Side-chain recognition between a minibinder and a carboxymuconolactone decarboxylase-like protein

A surface that mixes charged side chains, exposed backbone and nonpolar patches poses a chemical problem: a binder must cover the greasy parts while compensating polar groups for the water they lose. Such a site was presented by the target here, a carboxymuconolactone decarboxylase-like domain-containing protein from leotiomyceta.

Target sequence: MTVKTLRGSQHLASIVTPSRYQRLALHASPSLPSKDGTSIKPDPEASARAELGSKMAKEFFGEEILADIRGQSREDLPSRIASEYVNETCFASYARPHLEFRERSLLNIAMLIALNRSNELRLHIRAALYNGLSREQICEACRHAMVYCGVPAGRTALLVASDVFAELDAKKSS

Starting minibinder, 64 residues: MDLEKDPEYQAIRREVRSEQQKIYYNAFLAAGLQPMDSLVWAKYYDEFQEDIDAIAEARWRAAQ

All structures and changes in binding described here were computed with a model, and none was measured. Each variant was made from, and compared with, the current lead, initially the starting design.

1. Y24K replaced a tyrosine in the binder's first helix that had no steady contact with the target. Predicted affinity was essentially unchanged, and the swap was not kept. The lysine only grazed target Tyr21, while the binder shifted, gaining hydrogen bonds to target Tyr130 and Arg96 but losing contact with Ala28. These changes may have offset one another.

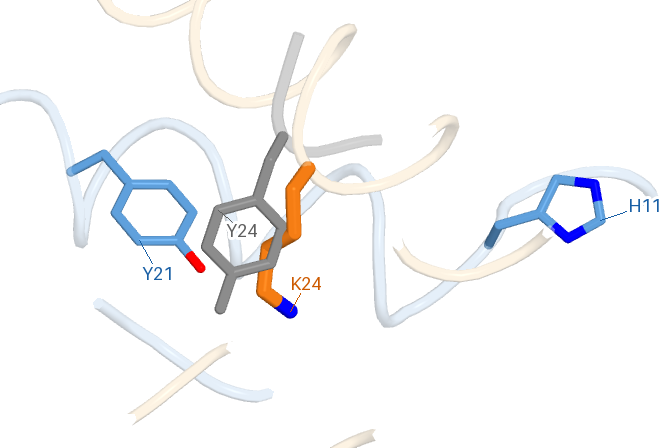
Y24K near target His11 and Tyr21, with the old side chain gray, the new one orange and target residues blue. Only one of the repeated predictions is pictured each time, with dashes for its possible hydrogen bonds; the text counts only contacts that most of the models share.

2. R14T exchanged a first-helix arginine that hydrogen-bonded to the backbone of target Tyr130 and lay against Asn131 and Gly132. The swap was computed to be unfavorable and was dropped. The binder could no longer be placed reliably, perhaps because threonine was too short to reach that stretch of backbone.

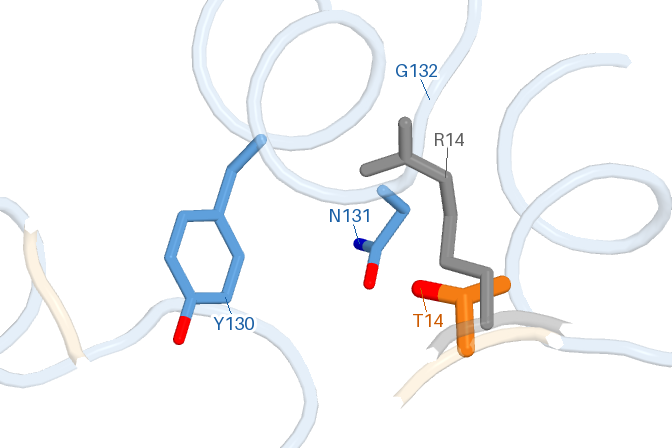
R14T with target Tyr130, Asn131 and Gly132.

3. E4Y/E47W altered two binder glutamates. Glu4, in a loop, hydrogen-bonded to the backbone of target Glu63, and Glu47, in the second helix, formed a salt bridge with target Arg20. By the model, the variant was about as likely to bind as the current lead, which stayed. Tyr4 found no steady partner, whereas Trp47 rested on target Arg20, Arg23 and Leu24, so added packing may have balanced the lost polar contacts.

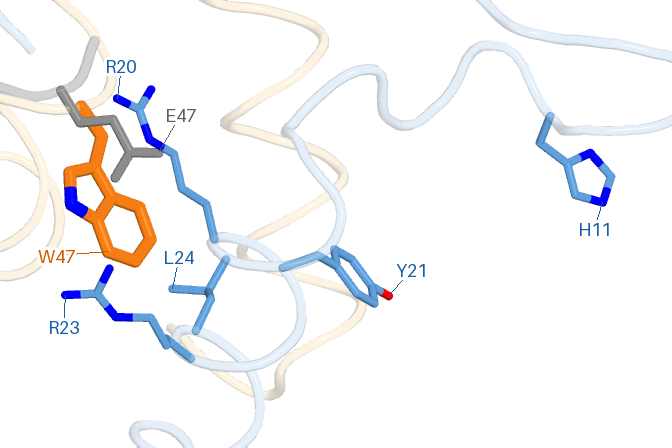
E47W with target residues including Arg20, Arg23 and Leu24.

4. L3V/R13L changed binder Leu3, a loop residue without a steady partner, and Arg13, whose salt bridge joined the first helix to target Glu59. The variant was a poorer predicted binder and was set aside. No dependable bound structure emerged. Loss of the charge pair was the likelier cause, although neither swap was tested alone.

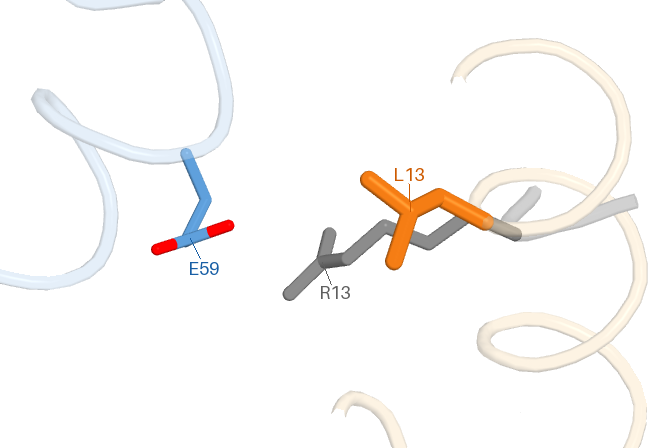
R13L with target Glu59.

5. P35V/L39F replaced a loop proline that brushed target Pro97 and a second-helix leucine that rested on target Glu45 and Arg49. Predicted affinity fell, and neither swap was retained. The binding geometry became uncertain. A looser loop, an ill-fitting aromatic ring or both could have been responsible.

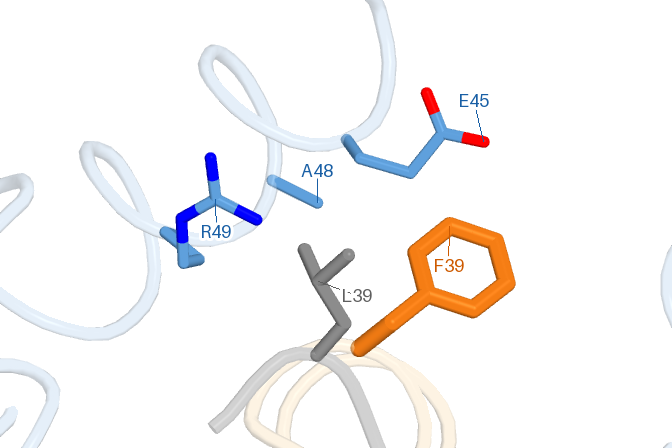
L39F with target Glu45, Ala48 and Arg49.

6. E47W, now alone, removed the glutamate paired with target Arg20. The swap was computed to be neutral, leaving the current lead in place. Tryptophan again covered target Arg20, Arg23 and Leu24, and its backbone hydrogen-bonded to Arg20. Packing apparently could stand in for this salt bridge, and comparison with variant 3 suggested that binder Glu4 contributed little.

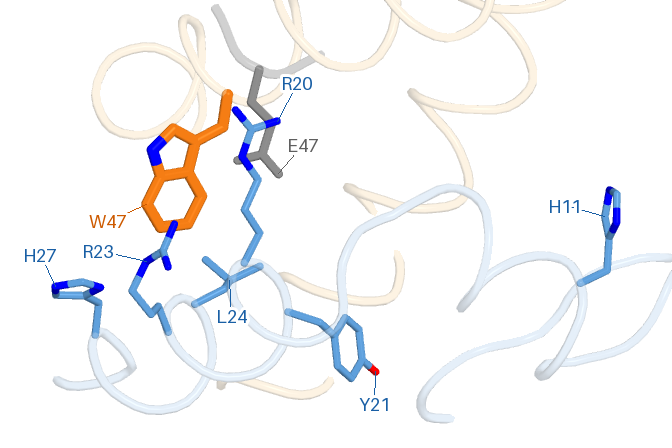
E47W beside target Arg20, Arg23, Leu24 and His27.

7. Y45N shortened a second-helix tyrosine that lay across target Leu52, Lys55 and Met56. Predicted affinity held roughly level, and the swap was not adopted. Asparagine touched only Leu52, and binder Gln49 lost its hydrogen bond to target Glu59. The contacts did not explain why these losses cost so little.

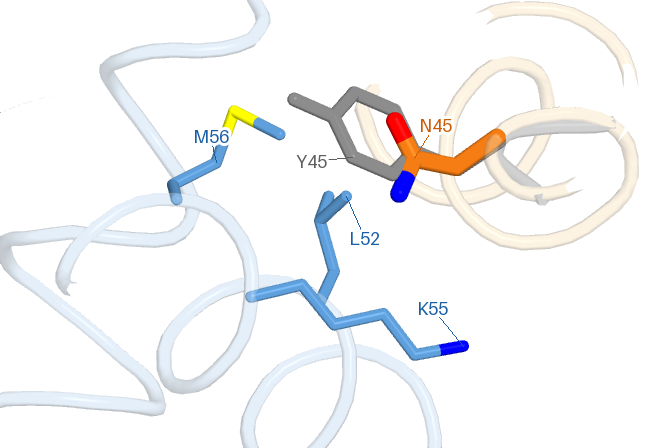
Y45N with target Leu52, Lys55 and Met56, the old binder laid onto the new pose.

8. E57H changed a second-helix glutamate with no lasting target contact. The variant was neither a better nor a poorer predicted binder, so the current lead stood. Histidine also found no partner, as would be expected outside the interface.

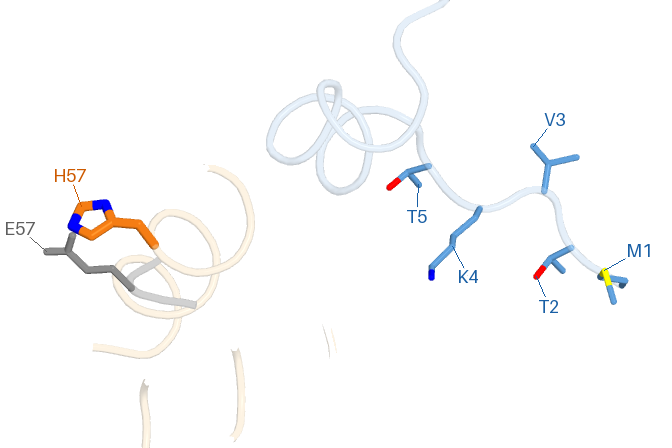
E57H with target Met1 through Thr5.

9. L39V trimmed the binder leucine that lay against target Glu45 and Arg49. By the model, the variant was less likely to bind, and leucine stayed. The complex could not be modelled with confidence. Valine is shorter and less suited to helices, so it may have weakened both the packing and the helix supporting it.

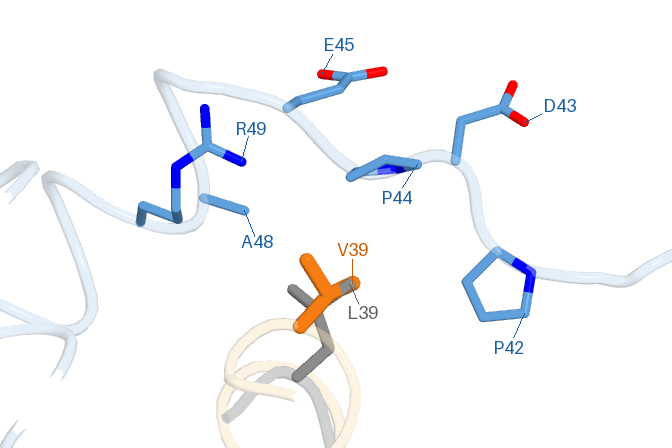
L39V with target residues including Glu45, Ala48 and Arg49.

10. Y44W enlarged a second-helix aromatic residue that touched target Leu24. Predicted affinity scarcely moved, and tyrosine was retained. The indole spread over target Arg23, Leu24 and His27, but, as at position 47, broader coverage of this helix seemed to bring no net benefit.

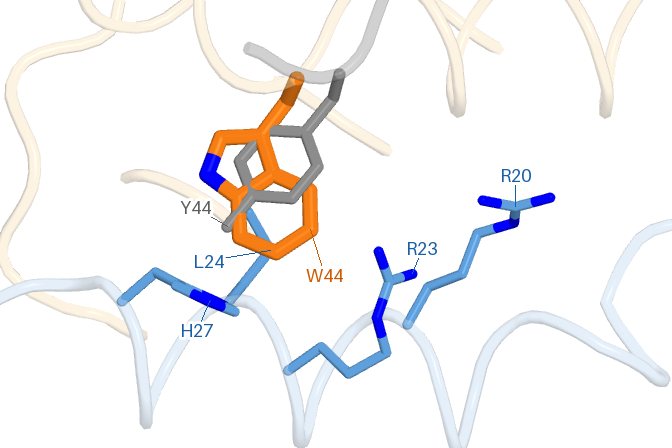
Y44W with target Arg20, Arg23, Leu24 and His27.

11. Q49L replaced a second-helix glutamine that leaned on target Glu59 and hydrogen-bonded to it. The swap was computed to be favorable, and the variant became the current lead. Leucine kept the packing without the hydrogen bond. An exposed hydrogen bond often gains little over bonding to water, and leucine may have better suited both its own helix and the glutamate's methylene groups.

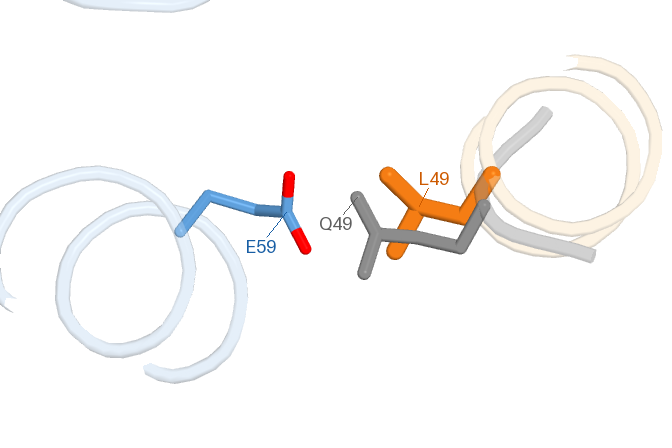
Q49L with target Glu59.

12. M36Y exchanged a loop methionine that lay along target Arg96, Pro97 and His98, its backbone hydrogen-bonded to Arg96. Predicted affinity rose, and the swap was carried forward with Q49L. Tyrosine preserved those contacts and added a hydrogen bond to His98. Its ring probably suited the proline surface while supplying a polar group that methionine lacked.

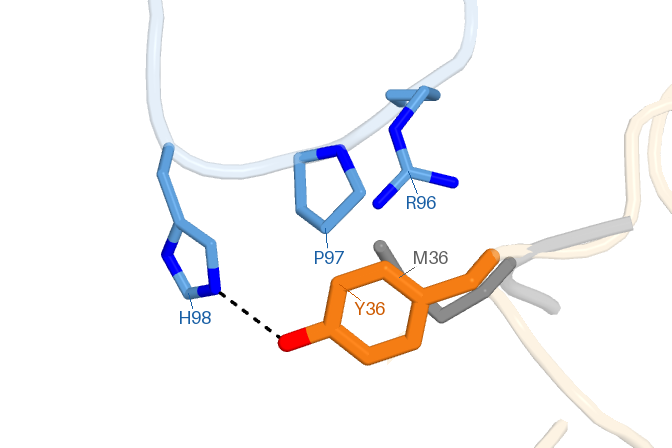
M36Y with target Arg96, Pro97 and His98.

13. Q34D put a negative charge at a binder loop position that had no steady target contact. The variant was a better predicted binder and took over as the current lead. Aspartate made no steady contact either, but the binder shifted and its Glu50 formed a salt bridge with target Arg20. The effect was presumably indirect, perhaps through the shape of the loop.

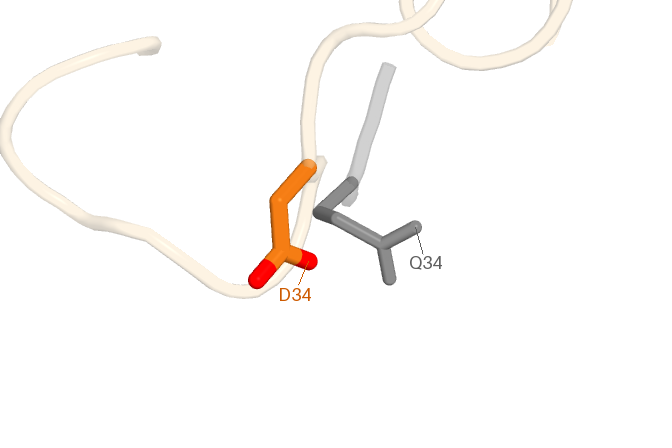
Q34D, with no target residue close enough to be drawn.

14. R13Y replaced the first-helix arginine that paired with target Glu59. Predicted affinity fell steeply, and the swap was rejected. Tyr13 hydrogen-bonded to Glu59, as did binder Tyr45, yet neutral hydroxyls apparently could not replace a positive charge. That reading also fitted the leucine in variant 4.

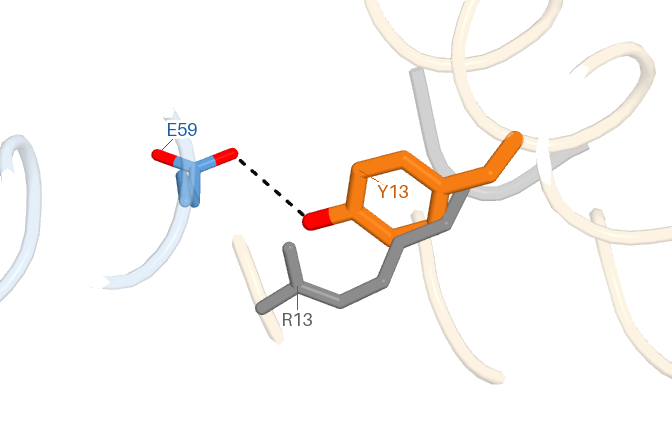
R13Y with target Glu59.

15. L39W placed tryptophan where the binder's leucine met target Glu45 and Arg49. The swap was computed to be strongly unfavorable and was discarded. The indole touched target Ala48 instead of either former partner. Together with valine and, less cleanly, phenylalanine, this suggested a site matched to leucine's size and shape.

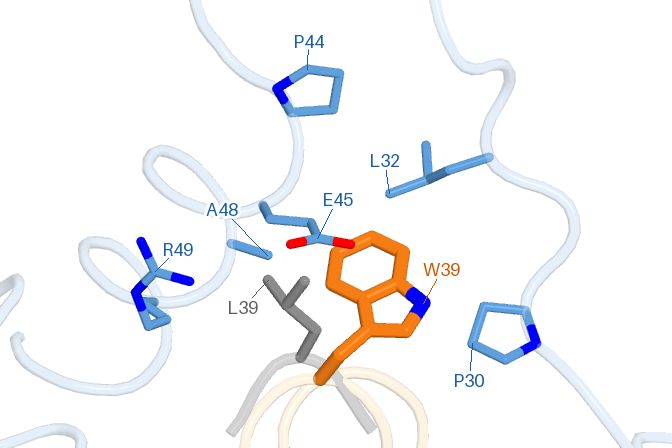
L39W with target residues including Glu45, Ala48 and Arg49.

16. Q21K/S38V changed a first-helix glutamine that only skimmed target Ala95, Arg96, Pro97 and Glu100, and a second-helix serine that hydrogen-bonded to target Arg49. The variant was more likely to bind, by the model, and became the current lead. Lys21 hydrogen-bonded to the backbone of target Tyr94 and Arg96, and Val38 settled against Arg49. The binder shifted again, giving up the salt bridge between its Glu50 and target Arg20. An ammonium group suits backbone carbonyls, and valine suits an arginine's aliphatic stem, so either swap or both could have helped.

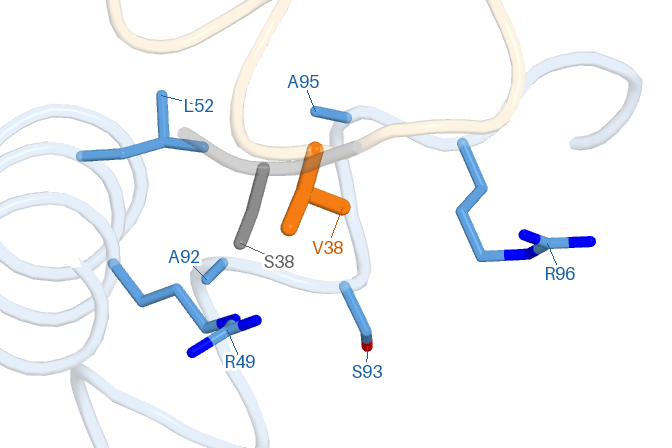
S38V with target residues including Arg49, Leu52 and Ala95.

The best design was variant 16, which carried Q21K/Q34D/M36Y/S38V/Q49L. It was a far better predicted binder than the starting design, and its interface was modelled with confidence.

Final sequence: MDLEKDPEYQAIRREVRSEQKKIYYNAFLAAGLDPYDVLVWAKYYDEFLEDIDAIAEARWRAAQ

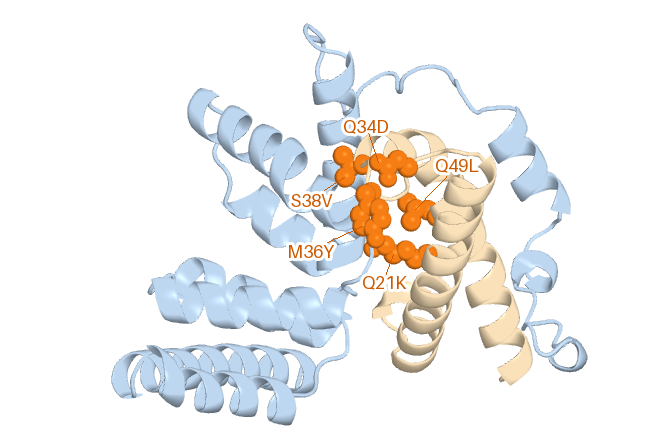
The final complex, with the target pale blue, the binder pale orange and side chains that differ from the start as orange spheres.

In the binder's first helix, the predictions favored long, positively charged side chains: Arg13 opposite target Glu59, and Arg14 reaching the backbone of target Tyr130. In the connecting loop they favored Tyr36, which combined packing on target Arg96 to His98 with a hydrogen bond, and Asp34, which seemed to act indirectly. In the second helix they favored medium-sized aliphatic groups against charged side chains, with Leu39 on target Glu45 and Arg49, and Leu49 on target Glu59. Binder Lys21, bonded to the target backbone, and Val38, against target Arg49, were supported only as a pair.

The predictions argued against removing the arginines at binder positions 13 and 14, and against making Leu39 smaller or aromatic. Larger rings at positions 44 and 47 brought no computed gain, and the swaps at 4, 24, 45 and 57 made little difference. In the model, this target rewarded well-placed charge and close fit more than added bulk.